The target is a bacterial methylated-DNA--protein-cysteine methyltransferase.

Target sequence: MTAMLRLTFACPLGDLLLIATDTHLTGAFFTGQKTIPANAHQLRTGADAALLLEAQAQFEAYFAGRLQVFDLPMAPAGTPFQHDVWRQLCAIPFGERCTYGQITARLGLAREHARAVGTAVGRNPISIAIPCHRVVGADGSLTGYAGGLPRKAALLRLEGHPAQVGARLPMPADPRQAALALAPA

Starting nanobody, numbered sequentially along the chain: QVQLQESGGGLVQAGGSLRLSCAASGRTISNYAMGWFRQAPGKEREFVATITARGGKAYYTDSVKGRFTISRDNAKNTVYLQMNSLKPDDTAVYYCAADALGLGWRGHEGGSDYWGQGTQVTVSS

The two are predicted to dock like this:
Amino acid sequence: MTAMLRLTFACPLGDLLLIATDTHLTGAFFTGQKTIPANAHQLRTGADAALLLEAQAQFEAYFAGRLQVFDLPMAPAGTPFQHDVWRQLCAIPFGERCTYGQITARLGLAREHARAVGTAVGRNPISIAIPCHRVVGADGSLTGYAGGLPRKAALLRLEGHPAQVGARLPMPADPRQAALALAPA
Amino acid sequence: QVQLQESGGGLVQAGGSLRLSCAASGRTISNYAMGWFRQAPGKEREFVATITARGGKAYYTDSVKGRFTISRDNAKNTVYLQMNSLKPDDTAVYYCAADALGLGWRGHEGGSDYWGQGTQVTVSS
Repeated sequence: MTAMLRLTFACPLGDLLLIATDTHLTGAFFTGQKTIPANAHQLRTGADAALLLEAQAQFEAYFAGRLQVFDLPMAPAGTPFQHDVWRQLCAIPFGERCTYGQITARLGLAREHARAVGTAVGRNPISIAIPCHRVVGADGSLTGYAGGLPRKAALLRLEGHPAQVGARLPMPADPRQAALALAPA
Repeated sequence: QVQLQESGGGLVQAGGSLRLSCAASGRTISNYAMGWFRQAPGKEREFVATITARGGKAYYTDSVKGRFTISRDNAKNTVYLQMNSLKPDDTAVYYCAADALGLGWRGHEGGSDYWGQGTQVTVSS
């Protein structure tokens, strides 16, 4: 049984709770997130744990605009399906976004699985570093976020999108459809 | 596809040293998190060490801290595990692992995209 430690620090979007073993980050949660593990407050603080301090520094650099790609050993607890979904989220670059349907298709799944994919996206235990905030509806709606839509919008704005709660993001045209003028019969 | 091949295992007396190598082919490892796991007879495979993809920061399980050093040489497409002050309890098959997305060094099913075939390390008392 690997002991877990916690560290909480202030960021521009409120306090962020980090949870790690001695070797891997397992959680990052905003204050008040429903997905915070029930026993999180009972964990020992790891205020001098090297991994937690490194994770804090990378999150601080992200909010300061100095970091776009997190470089942390991560081990989010979840089912094999959840891990498959979260791995696809990690492939979405800073400043880009995907729809739930695009994630579903990248997993090789039929479109009727998109609701299950969305549920797994919402269960992401490592906010920002597994970038579930980069997943939006096909119509550009923000849909939902475990840390709340104001935080999702703020994260997307930090990444260069014109995101607002209650508004739709512009969605790029499908490149395959845009090539119709040159397509052979 | 990344293919991983470990080498450098063998028999060594307690207190001795070995250096394991993991040569990668198929793709460069410069953007992969790399790690070492080990499995002793009758035990589950356990995490030993990882080195992150970009910053090259290393993390170790408690039982090897101060004795083992993971490093990478991206130009040679190779990861190393320098093992010093070896103990009989270090006896195991050592596996190299790679993960393109930084997830899964610990997790539900070993948690890595690619695994080597393993190299035996035996530490005699």

All structures and changes in binding described here are computational predictions rather than experimental observations.

The first variant, R54N in CDR2, is predicted to weaken binding greatly. In the parent, binder R54 lies against target V69 and D71, and its backbone donates a hydrogen bond to D71. Asparagine is shorter and uncharged, which may suit this acidic site poorly, but the variant cannot be placed reliably on the target.

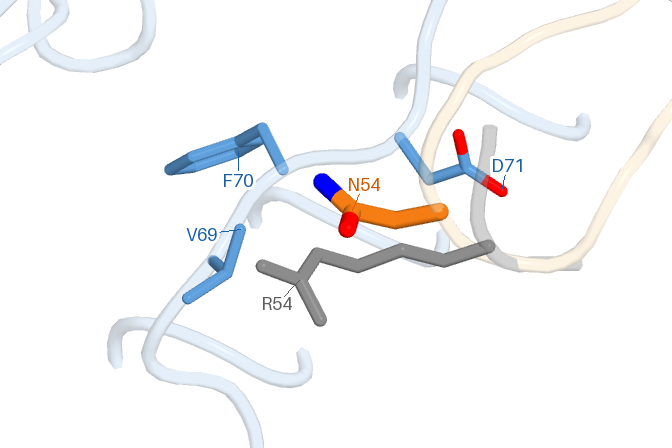
R54N beside target V69, F70 and D71, with the old side chain in gray, the new one in orange and target residues in blue. Dashes in these pictures mark polar contacts in a single prediction; the text counts only contacts that most of the models share.

R54N+D99N also underperforms in silico by a wide margin. It adds the loss of the charge through which D99, in CDR3, forms a salt bridge with target R87. Again no dependable complex emerges, and since R54N alone has that effect, the cost of D99N is unknown.

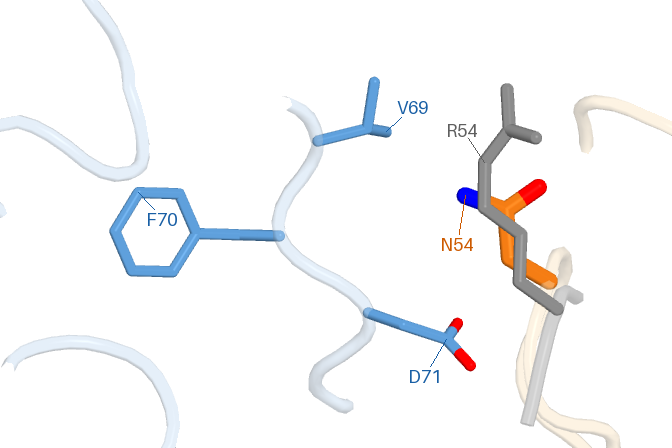
The R54N replacement of this pair, near target V69, F70 and D71.

For L101D+D113W, both in CDR3, the prediction is sharply diminished binding. The parent's L101 rests on target R87 and C90, while D113 pairs with the charge of R87. The variant gives up both a nonpolar side chain and a salt bridge, and its uncertain placement does not reveal which matters more.

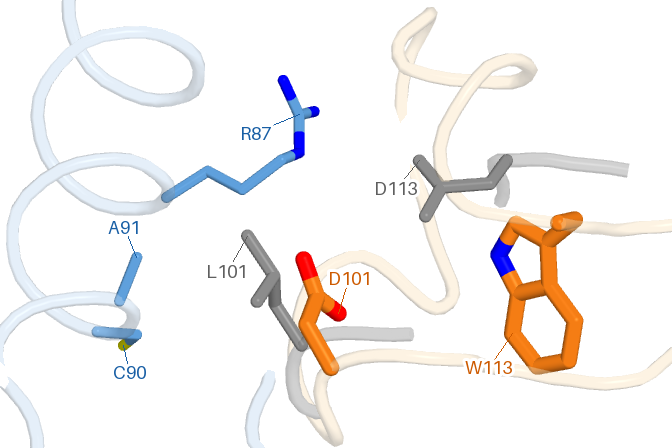
L101D and D113W with target R87, C90 and A91.

R54S is predicted to weaken binding severely, leaving no credible binding mode. Serine retains the backbone group that bonds to target D71, so the loss probably reflects arginine's length or charge.

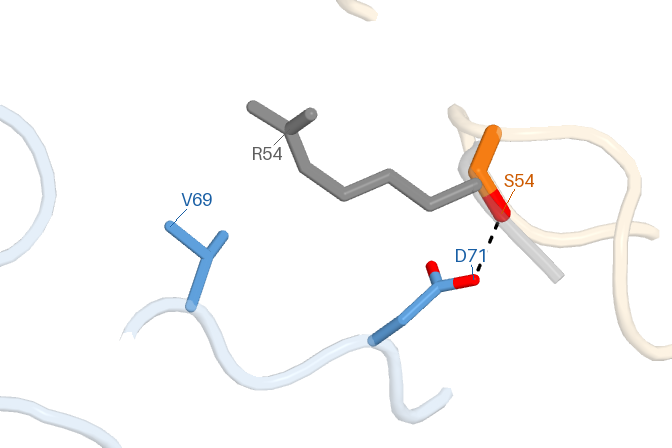
R54S next to target V69 and D71.

R54K underperforms in silico, though less drastically. Lysine keeps the backbone hydrogen bond and the packing with target D71 but loses contact with V69. A long, positive side chain thus appears to sustain the complex, with arginine's broader tip covering more of the site. The starting design remains the parent.

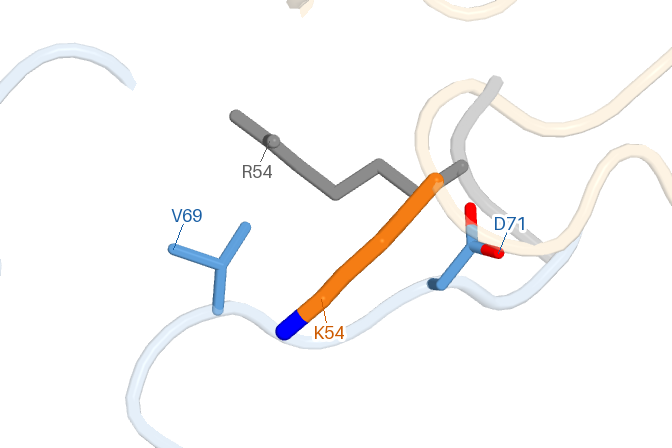
R54K next to target V69 and D71.

Y59V+R106Y is predicted to diminish binding substantially. The ring of Y59, in CDR2, sits on target L51 and P73, whereas R106, in CDR3, only grazes A75. Losing the ring is the likelier cause, although the paired replacements and the lack of a reliable complex leave this unproven.

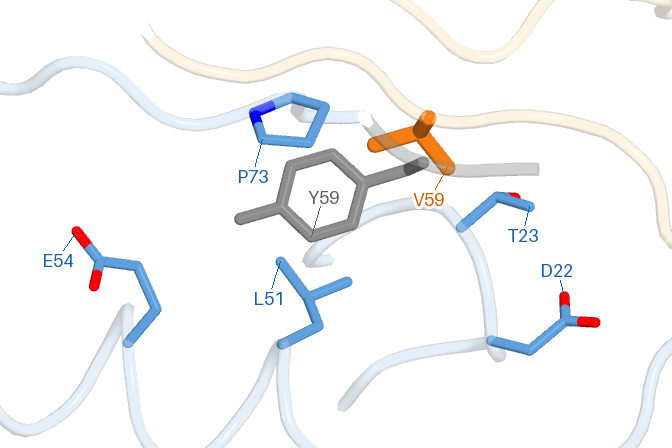
Y59V among target D22, T23, L51, E54 and P73.

T52R+L101Y falls far short of the parent in silico. The small T52, in CDR2, hydrogen-bonds to target D71, and L101 contacts R87 and C90. Either larger side chain might crowd the interface, but there is no trustworthy structure in which to check.

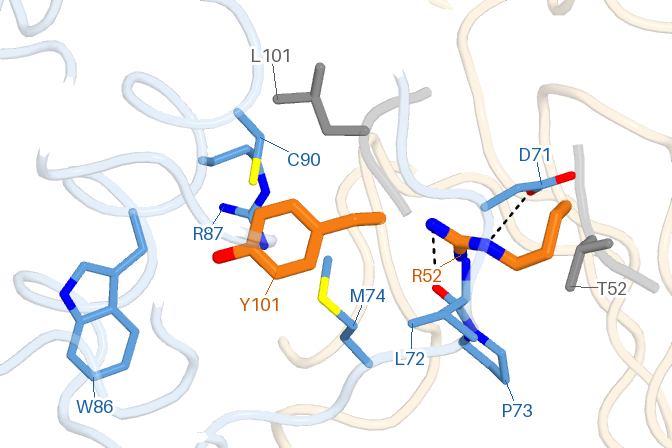
T52R and L101Y with target residues including D71, M74, R87 and C90.

A100R, in CDR3, is predicted to strengthen binding. Alanine has no persistent contact with the target, and arginine merely brushes its terminal A185, so the contacts do not explain the gain. This variant becomes the parent.

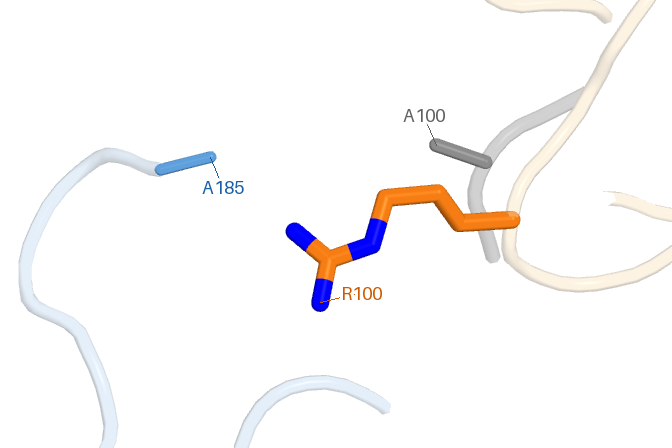
A100R and target A185.

G55R+L103F outperforms that parent in silico. In CDR2, G55 offers only a backbone hydrogen bond to target D71. Arginine preserves it, packs against Q58 and D71, and forms a salt bridge with E54, a good match for this acidic patch. In CDR3, L103 by now scarcely reaches target M74, while F103 bonds through its backbone to H24. Elsewhere, binder W105 gains contact with M74 and S112 hydrogen-bonds to R87, as the D113 salt bridge disappears. Neither replacement can be credited alone, and both are carried forward.

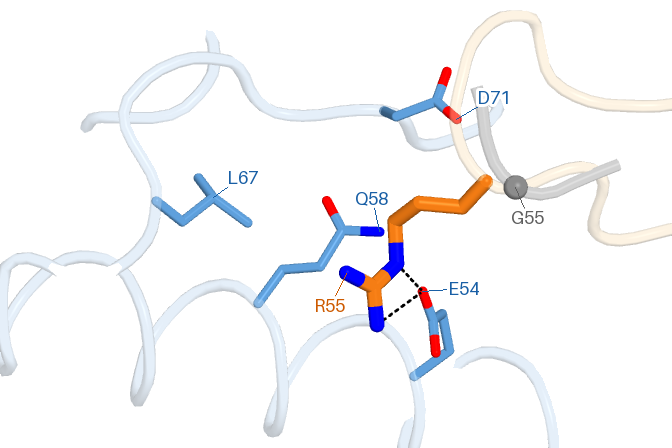
G55R with target E54, Q58, L67 and D71.

D99S+G104L, in CDR3, leaves predicted binding essentially unchanged. Serine forfeits the salt bridge to target R87, while L104 makes a backbone hydrogen bond to H24, which glycine only skims. The nanobody shifts: its W105 loses packing with target M74, W86 and R87, and its F103 settles on M74 and P76. Gains and losses may cancel, and the parent is kept.

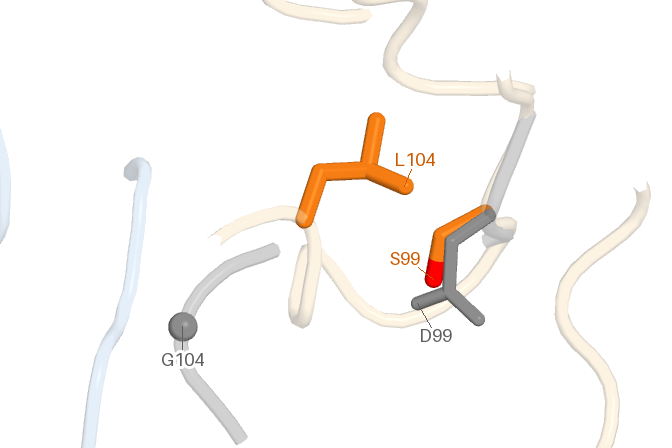
D99S and G104L, with the earlier binder superposed on the new pose and no target residue near enough to draw.

W105F+D113E is predicted to boost binding. W105, in CDR3, occupies a largely nonpolar pocket formed by target M74, P76, H83, W86, R87, C90 and I130. Phenylalanine lets go of H83 and C90, keeps the rest and adds a backbone hydrogen bond to R87. Neither residue at binder position 113 holds a steady contact. The smaller ring may seat better, although its effect is not isolated, and the pair enters the parent.

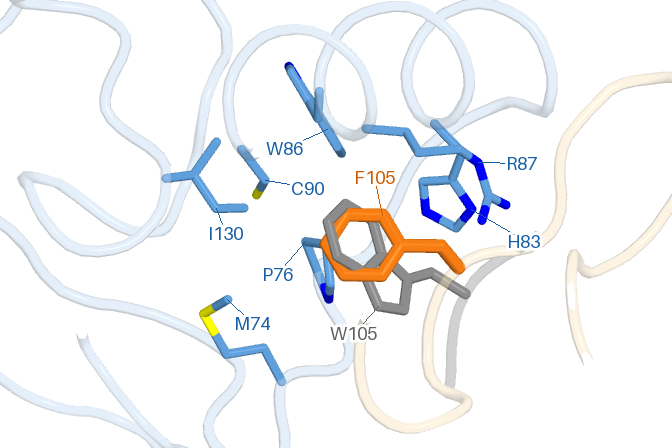
W105F amid target M74, P76, H83, W86, R87, C90 and I130.

With A53K+L101D, binding is predicted to weaken. K53, in CDR2, simply retains alanine's backbone bond to target D71. D101 replaces leucine's packing on R87 with a salt bridge and touches C90, but the nanobody moves, and its F105 loses target M74, P76 and W86. The new ion pair and fresh contacts from binder T50, G102 and F103 apparently fail to compensate for that pocket.

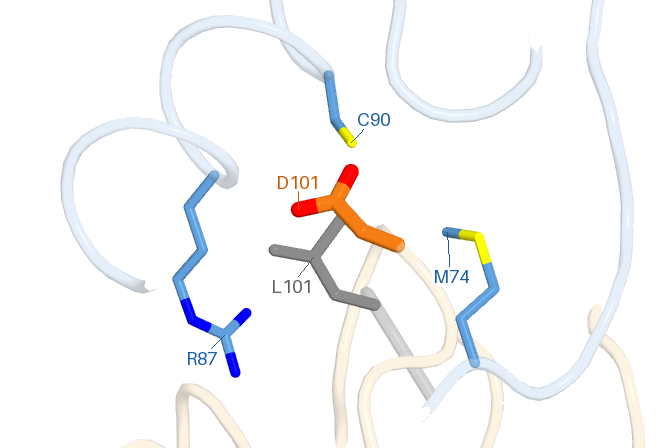
L101D with target M74, R87 and C90.

K57I+E113D underperforms in silico. Isoleucine in CDR2 still contacts target E54, as lysine does, and D113 restores a salt bridge to R87 that E113 lacks. These contacts do not account for the decline. Removing a positive charge beside E54 may contribute, as may reversing the earlier replacement at binder position 113.

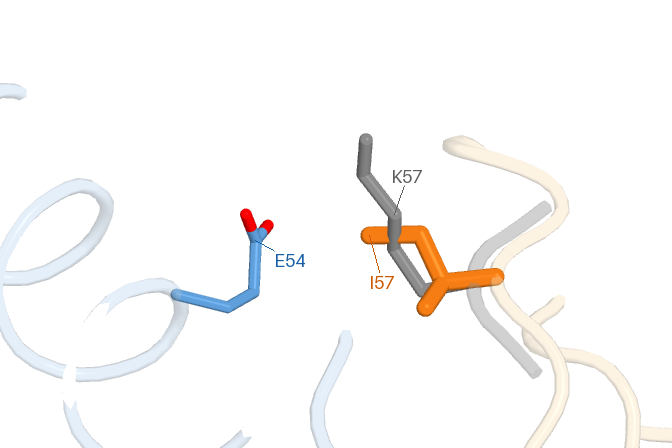
K57I beside target E54.

G56E+Y59K, both in CDR2, is predicted to diminish binding greatly. The parent's G56 lightly touches target D71, and Y59 covers T23, L51 and P73. The variant binds in a different orientation, with neither new residue in lasting contact. Glutamate near the acidic D71 and the loss of the aromatic ring are both plausible causes.

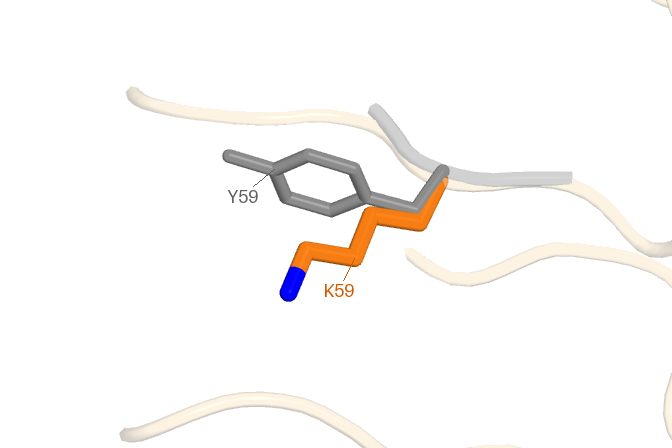
Y59K, with the earlier binder overlaid on the new pose and no target residue within drawing range.

R55Q+Y59I performs far below the parent in silico. Glutamine keeps arginine's contacts with target D71 but loses Q58 and the salt bridge to E54. Isoleucine retains tyrosine's contacts with T23 and P73 but misses L51. Together they loosen the hold on the target helix bearing L51, E54 and Q58, which probably underlies the drop.

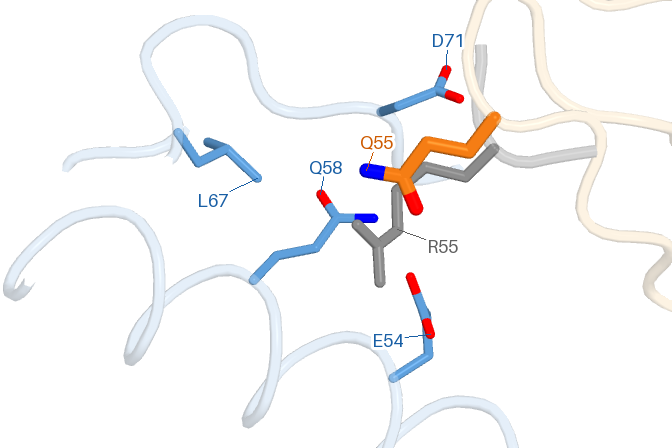
R55Q with target E54, Q58, L67 and D71.

R55L+L101G is predicted to weaken binding. Leucine at binder position 55 likewise keeps target D71 and loses E54 and Q58, while G101 gives up packing on R87 and only skirts M74 and C90. As the nanobody shifts, its K57 takes over the E54 salt bridge and its G102 and F103 engage M74. However, F105 loses M74, W86 and its bond to R87, so the cost may arise in either loop.

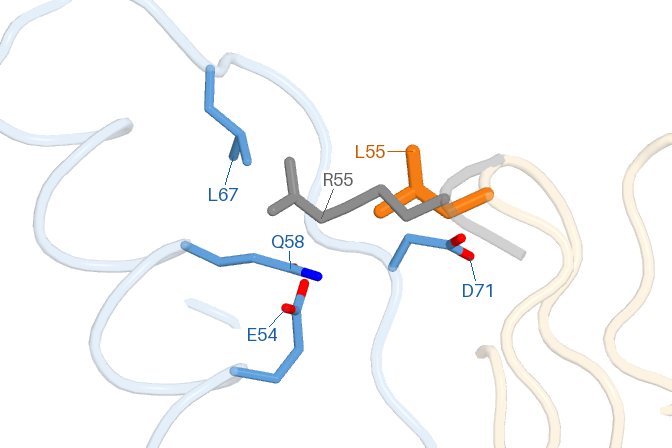
R55L with target E54, Q58, L67 and D71.

G107V, in CDR3, makes no appreciable difference to predicted binding. Glycine lightly contacts target P80, H83, D84 and R87, whereas valine has no stable partner. Binder R106 gains packing on P80 and H83 while H108 loses its backbone bond to D84, apparently an even exchange. The parent stands.

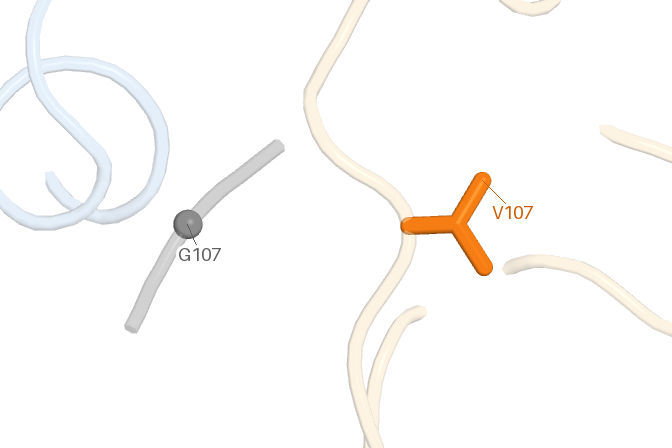
G107V, with the earlier binder superposed on the new pose and no target residue close enough to show.

The best design overall carries G55R+A100R+L103F+W105F+D113E. It far outperforms the starting nanobody in silico, and its interface is predicted with confidence.

Final sequence: QVQLQESGGGLVQAGGSLRLSCAASGRTISNYAMGWFRQAPGKEREFVATITARRGKAYYTDSVKGRFTISRDNAKNTVYLQMNSLKPDDTAVYYCAADRLGFGFRGHEGGSEYWGQGTQVTVSS

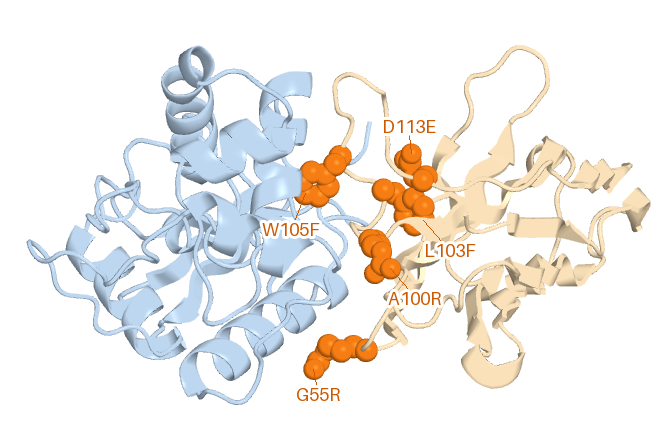
The final complex, with the target in pale blue, the binder in pale orange and side chains that differ from the start as orange spheres.

On this target, the predictions favor a positively charged CDR2 facing the acidic D71 and E54. Binder T52 and the backbone of residues 53 to 55 hydrogen-bond to D71. Arginine is preferred at binder position 54, where it also reaches V69, and the best design has arginine at 55 and lysine at 57 facing E54. Next to them, Y59 lays an aromatic ring over target T23, L51 and P73, and framework F47 covers T23 and H24. In CDR3, the predictions favor an aromatic residue at 105, phenylalanine in the best design, seated among target M74, P76, W86, R87 and I130. Binder L101 and S112 support it at R87, and H108 engages P80, F81 and D84.

The predictions argue against short, neutral residues at binder position 54. Less conclusively, since these replacements come in pairs, they disfavor removing the charge at 55 or 57, losing the ring at 59, or replacing L101. Adding a salt bridge to target R87 does not by itself ensure stronger predicted binding, and no variant that loosens the aromatic residue at 105 from its pocket outperforms its parent in silico.